# Fitting a minibinder to the helices of a DinB superfamily protein

A surface that mixes hydrocarbon with charge poses a chemical problem. A binder must cover the nonpolar groups without stripping water from charged ones that it cannot pair. The site considered here, on a DinB superfamily protein from Balneolaceae, presented such a mixture to a helical minibinder of 74 residues.

Target sequence: MDIKQSQIDSLIDDVAYLEHEAEALKYVIESVPYDESPEGGRSISEILLYLDHAQQNYYRRVIEDAFKSVRPINLNAYSRPEDTFEVDEDLLKDIQKLLYKISKHRVALLNLIKNIQLIDWEREISRGKETLTLYEFVNQMVRKERSTLKEIADLVMAYQNSKQVQREMQSRNPDQ

Starting binder sequence: SKRTLNKEVLDELGEAIEAAKEKAREEGGGEEEIKQLQDKLSLVVAYILRERFPEAYEKGAELIEEIIEALRSL

Binding was never measured; all structures and outcomes were computed predictions. Each mutant carried one substitution in the binder and was compared with the baseline, the best design up to that point.

## The central helix and its neighbor

Asp11Tyr replaced a carboxylate on the binder's first helix that hydrogen-bonded to target Tyr27. With this substitution, the target was predicted to be held about equally tightly, and Asp11 stayed. The new ring lay against target Glu23 and Tyr27, while binder Glu15 took over the hydrogen bond, perhaps making the exchange an even one.

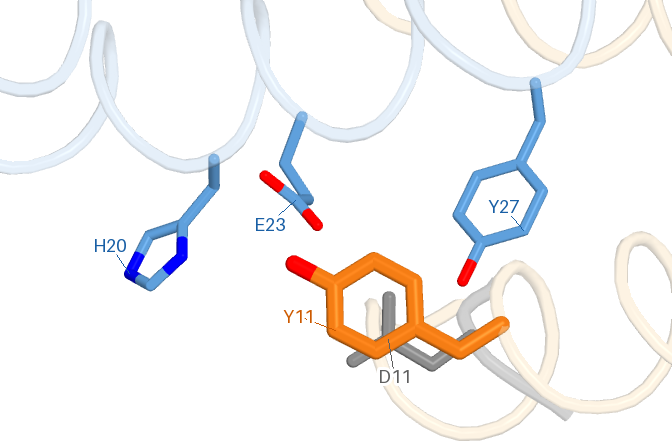
Asp11Tyr is shown with the old side chain in gray, the new one in orange, and target His20, Glu23 and Tyr27 in blue. These views use one predicted model apiece and draw its polar contacts as dashes; the description keeps to bonds found in a majority of the models.

Leu49Lys put a charge on the binder's central, second helix, where leucine touched target Glu21, Leu25, Leu149 and Ile152. The predicted consequence was a large loss of binding. No reliable arrangement of the complex emerged, but burying an ammonium group among mostly nonpolar side chains was probably too costly.

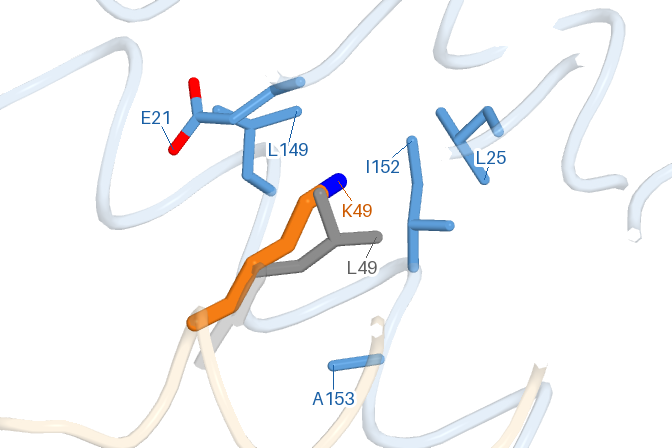
Leu49Lys is superimposed on the baseline pose among target Glu21, Leu25, Leu149 and Ile152.

Asp39Pro removed an acid that rested against target Gln160 and formed salt bridges with Lys163 and Arg167. Of the two designs, the baseline was the better predicted binder. Proline only grazed Gln160 and could not pair with either charge. Lacking a backbone amide hydrogen, it may also have disturbed the helix.

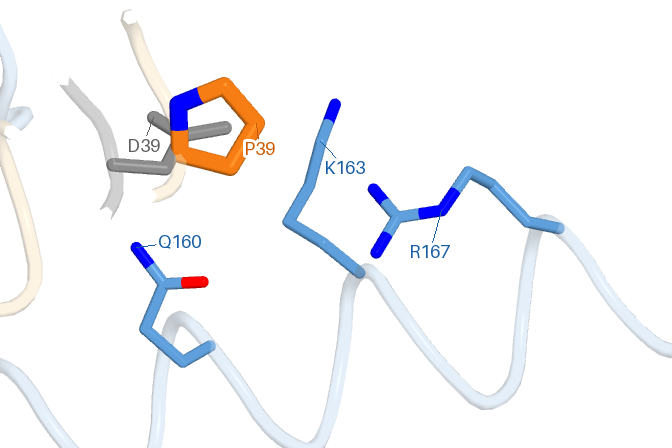
Asp39Pro appears beside target Gln160, Lys163 and Arg167.

Ile48Phe enlarged a side chain that touched only target Tyr17. On making this substitution, the binder was expected to hold the target more tightly, and the mutant became the baseline. The ring reached target Tyr17, His20, Glu21 and Ala24, and binder Lys7 gained a salt bridge to target Glu23. Isoleucine branches at its β-carbon, so moving bulk away from the backbone may have eased the fit.

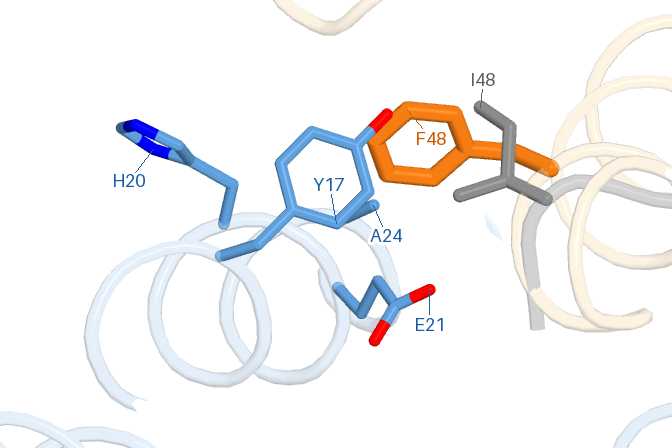
Ile48Phe is drawn with target Tyr17, His20, Glu21 and Ala24.

## Along the target's C-terminal helix

Leu43Ile shifted the branch point of a side chain lying against target Met157 and Gln160. Predicted binding held steady, and leucine was retained. Isoleucine met the same partners, suggesting that this patch accepted either hydrocarbon shape.

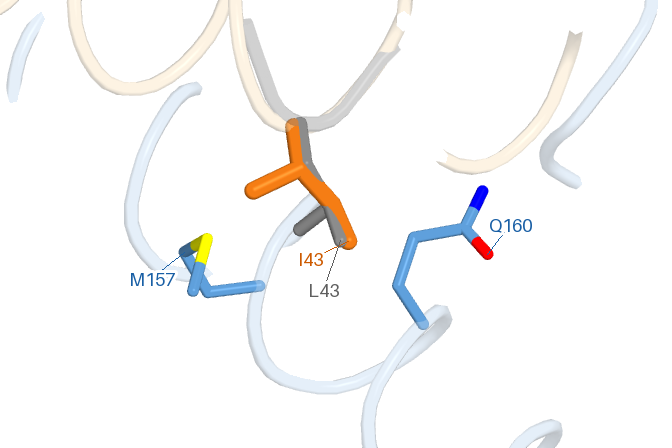
Leu43Ile is shown beside target Met157 and Gln160.

Lys35Glu reversed the charge of a residue with no persistent target contact in the baseline. Neither design was clearly the better predicted binder, so Lys35 remained. Glutamate did form a salt bridge with target Lys163, but an exposed ion pair competes with water and may have yielded little.

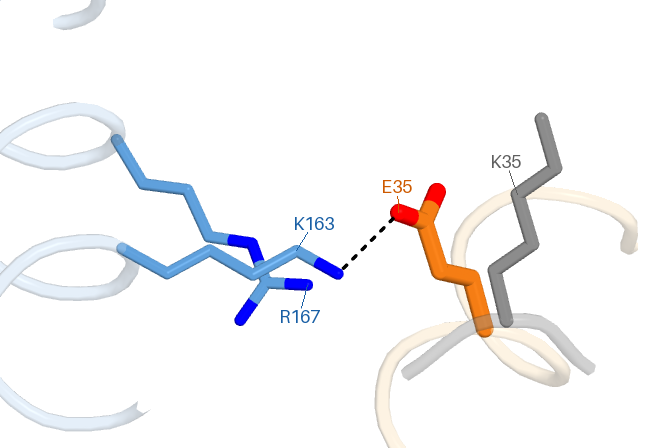
Lys35Glu appears with target Lys163 and Arg167.

## Around the target's N-terminal helix

Leu10Ala shortened a side chain on the first helix that leaned on target Tyr27. With alanine there, the modelled hold on the target was weaker. The methyl group touched target Glu23, and binder Lys7 lost its salt bridge to that residue. Leucine's particular size probably helped to position the first helix.

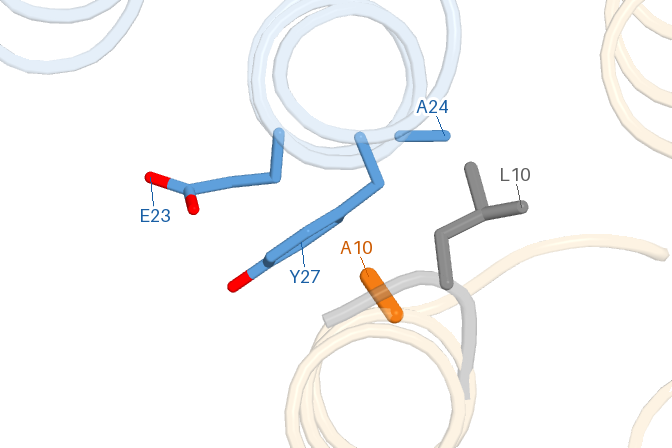
Leu10Ala is shown near target Glu23, Ala24 and Tyr27, with the old binder superimposed on the new pose.

Lys7Phe replaced a lysine that touched target His20 and Ala24, paired with Glu23 and lay near the like charge of Lys26. The computed effect on binding was negligible, and the baseline stood. The new ring met target Tyr17, His20 and Glu21, but binder Phe48 lost His20, Glu21 and Ala24. The rings apparently competed for one surface.

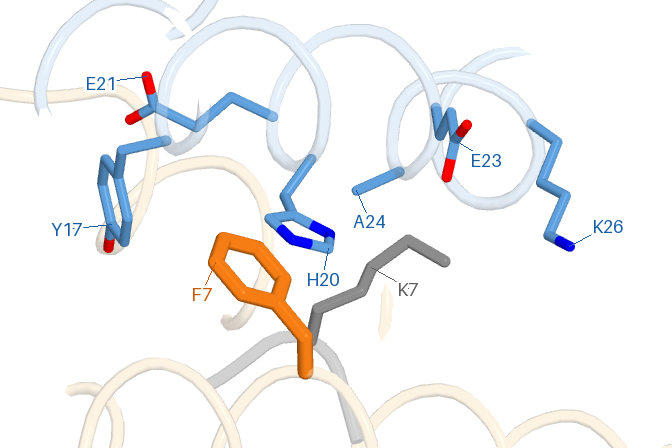
Lys7Phe is drawn with target Tyr17, His20, Glu21 and Glu23.

Leu49Lys was then made in the Phe48 background, where leucine contacted target Glu21, Leu149 and Ala153. Between baseline and mutant, the prediction favored the baseline by a wide margin. Once more the binder could not be placed with confidence. The neighboring Glu21 seemingly could not compensate for burying a charge.

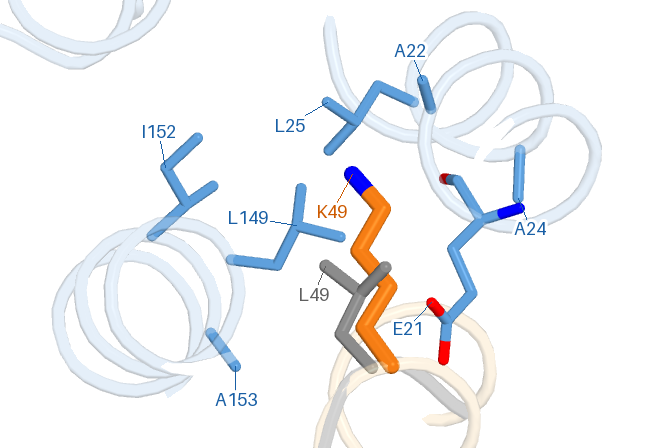
Leu49Lys is overlaid on the Phe48 baseline pose beside target Glu21, Leu25, Leu149 and Ala153.

Val45Leu added a carbon to a side chain nestled against target Ala24, Tyr27 and Val28. Had it been adopted, the target would have been held more weakly, according to the prediction. Leucine touched Ala24 and Leu25, and binder Lys7 lost its pairing with target Glu23. The longer side chain may have nudged the helices out of register.

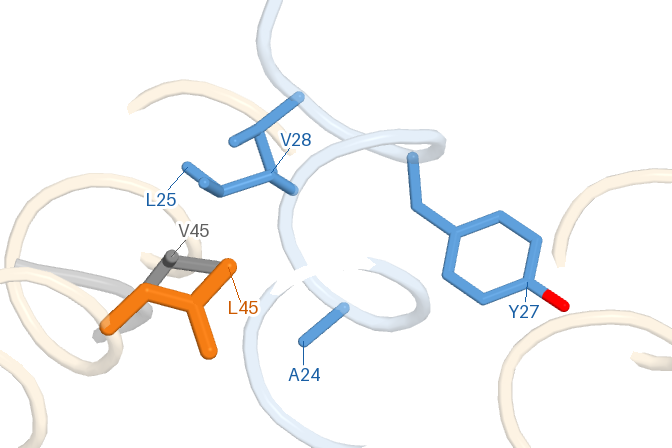
Val45Leu appears among target Ala24, Leu25, Tyr27 and Val28.

Leu10Tyr placed an aromatic ring where leucine met target Tyr27. The result was a decline in predicted binding. Tyrosine lay on target Ala24 instead, while binder Lys7 lost its packing against Glu23 and Ala24. Together with the alanine mutant, this suggested that position 10 preferred a nonpolar side chain of intermediate size.

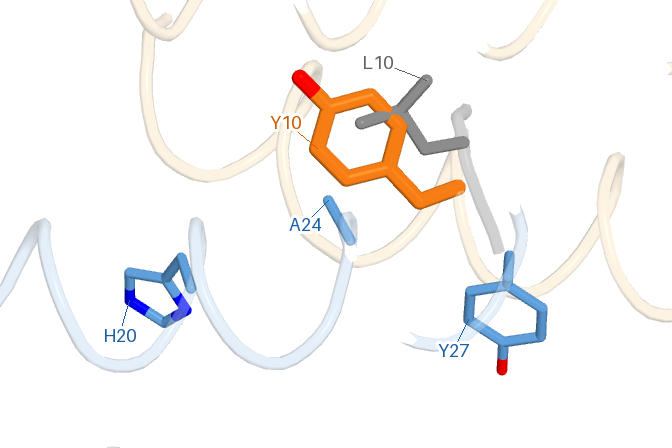
Leu10Tyr is shown with target His20, Ala24 and Tyr27.

Leu49Thr introduced a small, polar residue at the contact with target Glu21, Leu149 and Ala153. Of the pair, the baseline was expected to bind better. Threonine kept those neighbors and added a hydrogen bond to Glu21, which probably failed to repay the loss of buried hydrocarbon. The penalty was milder than for lysine, consistent with a hydroxyl being easier to bury than a charge.

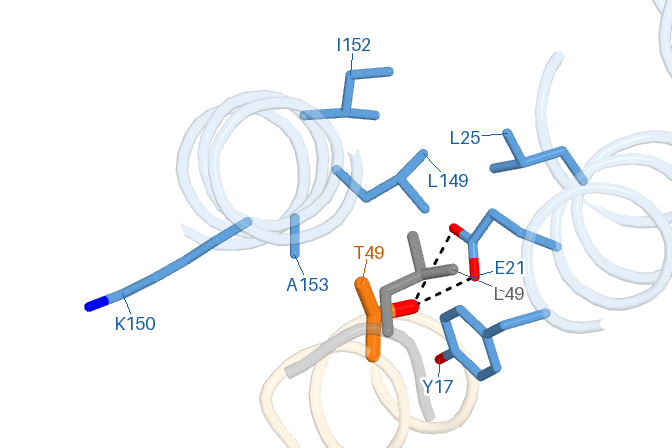
Leu49Thr is drawn among target Glu21, Leu149 and Ala153.

Phe48Leu removed the ring that spanned target Tyr17, His20, Glu21 and Ala24. With leucine in its place, the predicted grip was about as tight, and Phe48 was kept. Leucine touched only Tyr17, just as the original isoleucine had. Contacts therefore did not explain the preference here, which may instead have reflected the absence of β-branching.

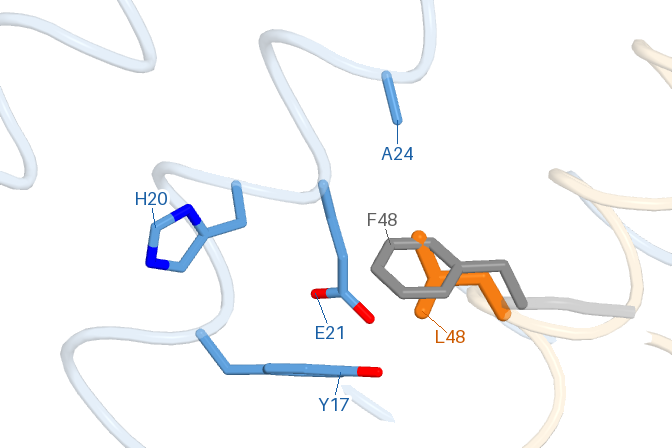
Phe48Leu appears beside target Tyr17, His20, Glu21 and Ala24.

Gln38Thr shortened a side chain that hydrogen-bonded to target Glu30. Modelled binding was essentially unchanged, as was the baseline. Threonine only brushed target Tyr27, Val28 and Ser31, but binder Leu41, Val45 and Leu49 gained nonpolar contacts that may have offset the lost bond.

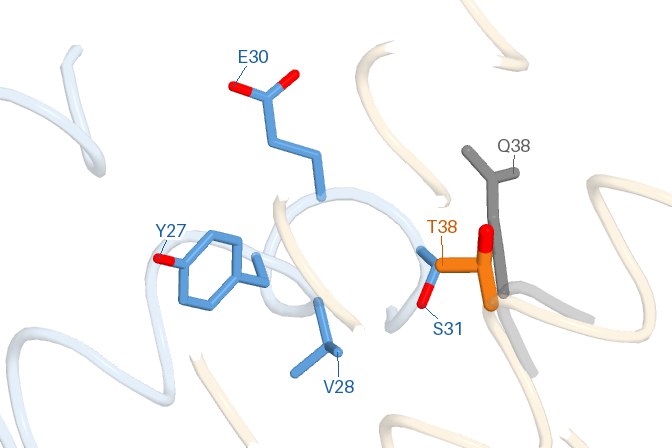
Gln38Thr is shown with target Tyr27, Val28, Glu30 and Ser31.

Lys7Leu removed the charge from a side chain lying along target His20, Glu23 and Ala24. Neither design led in predicted affinity, and lysine stayed. Leucine preserved the packing, giving up both the attraction to Glu23 and the repulsion from target Lys26. Those changes plausibly cancelled.

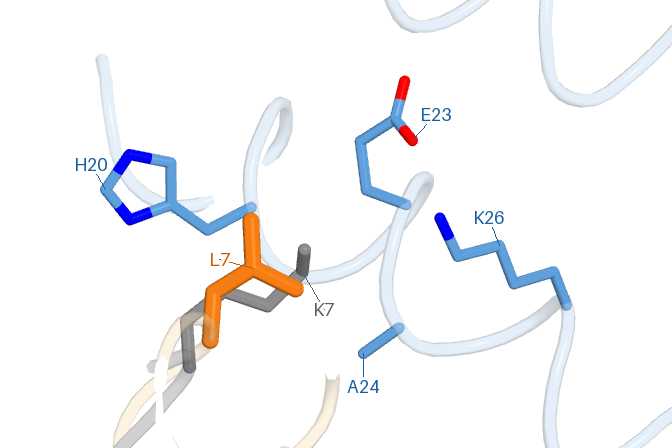
Lys7Leu is drawn with target His20, Glu23, Ala24 and Lys26.

## The polar borders of the target's C-terminal helix

Arg50Ala truncated an arginine that touched target Ala153 and Met157 and formed a salt bridge with Asp154, close to the positive Lys150. This substitution was predicted to tighten the hold on the target, and the mutant became the baseline. Alanine made only glancing contact with Lys150 and Ala153. Relief of charge repulsion, with no long side chain to immobilize, may have outweighed the lost salt bridge.

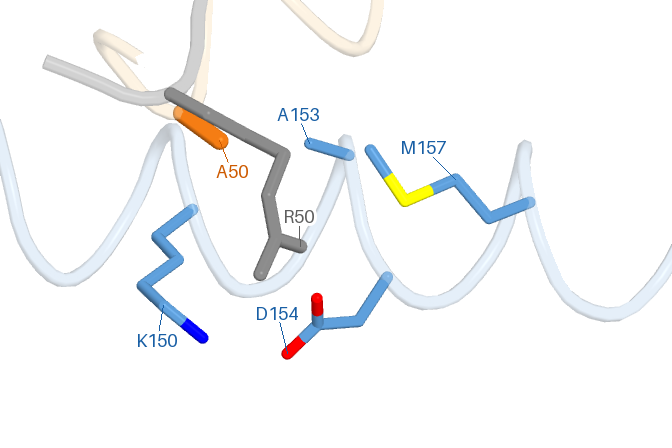
Arg50Ala appears with target Lys150, Ala153, Asp154 and Met157.

Gln36Ser trimmed a residue resting against target Arg167. It had little consequence for computed binding and was not carried forward. Serine made no lasting target contact, and binder Glu32 lost its salt bridge to Arg167, suggesting that these peripheral interactions contributed little.

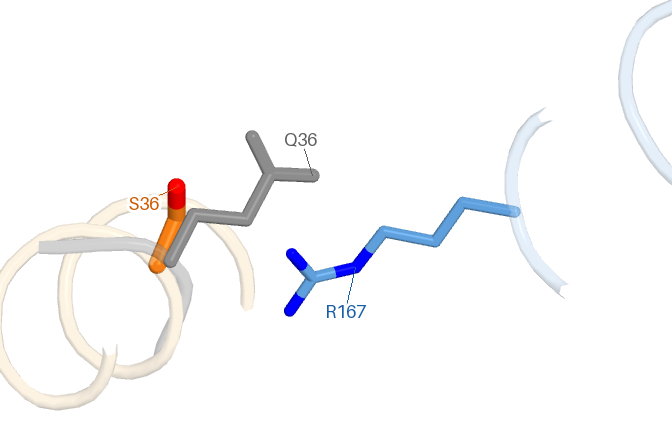
Gln36Ser is shown near target Arg167.

Arg52Lys exchanged basic residues in a binder loop that only skimmed target Met157. Of the two designs, neither was predicted to bind appreciably better, and arginine remained. Lysine found no steady partner, so there was probably little interaction at stake.

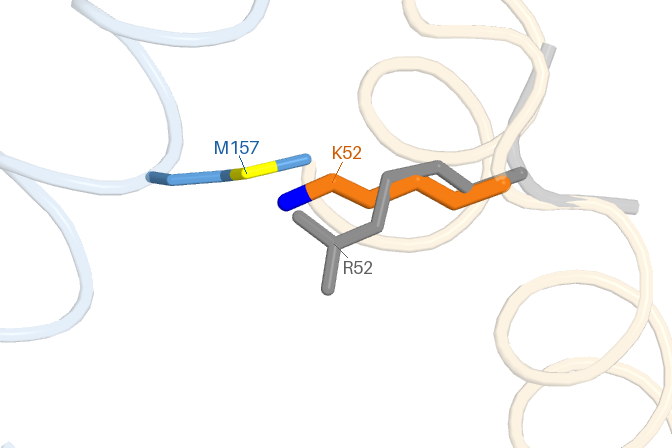
Arg52Lys is drawn with target Met157.

## The interface as a whole

The best design combined Ile48Phe and Arg50Ala. It was predicted to bind far better than the starting design, and its interface was modelled with confidence.

Final binder sequence: SKRTLNKEVLDELGEAIEAAKEKAREEGGGEEEIKQLQDKLSLVVAYFLAERFPEAYEKGAELIEEIIEALRSL

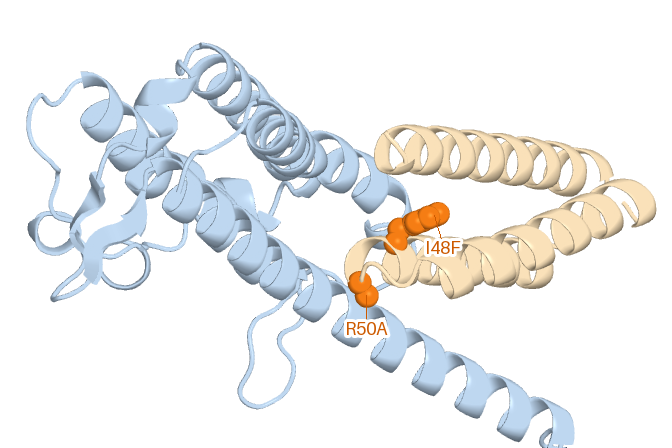
The final complex is shown with the target in pale blue, the binder in pale orange, and the Ile48Phe and Arg50Ala side chains as orange spheres.

The predictions favored a nonpolar face on the binder's central helix, bridging the target's helices. Its most sensitive point was Leu49, beside target Glu21 and Leu149. Position 45 suited a compact valine against target Ala24 and Val28, position 48 phenylalanine or leucine, and position 43 leucine or isoleucine. Binder Ala46 and Tyr47 also covered target Met157 but were never varied.

Around this face, the predictions favored leucine at binder position 10, aspartate at 39 opposite target Lys163 and Arg167, and a small, neutral residue at 50 near target Lys150. They argued against lysine or threonine at 49, proline at 39, extra bulk at 45, and a much smaller or larger residue at 10. An added salt bridge or hydrogen bond was not in itself enough to improve predicted binding.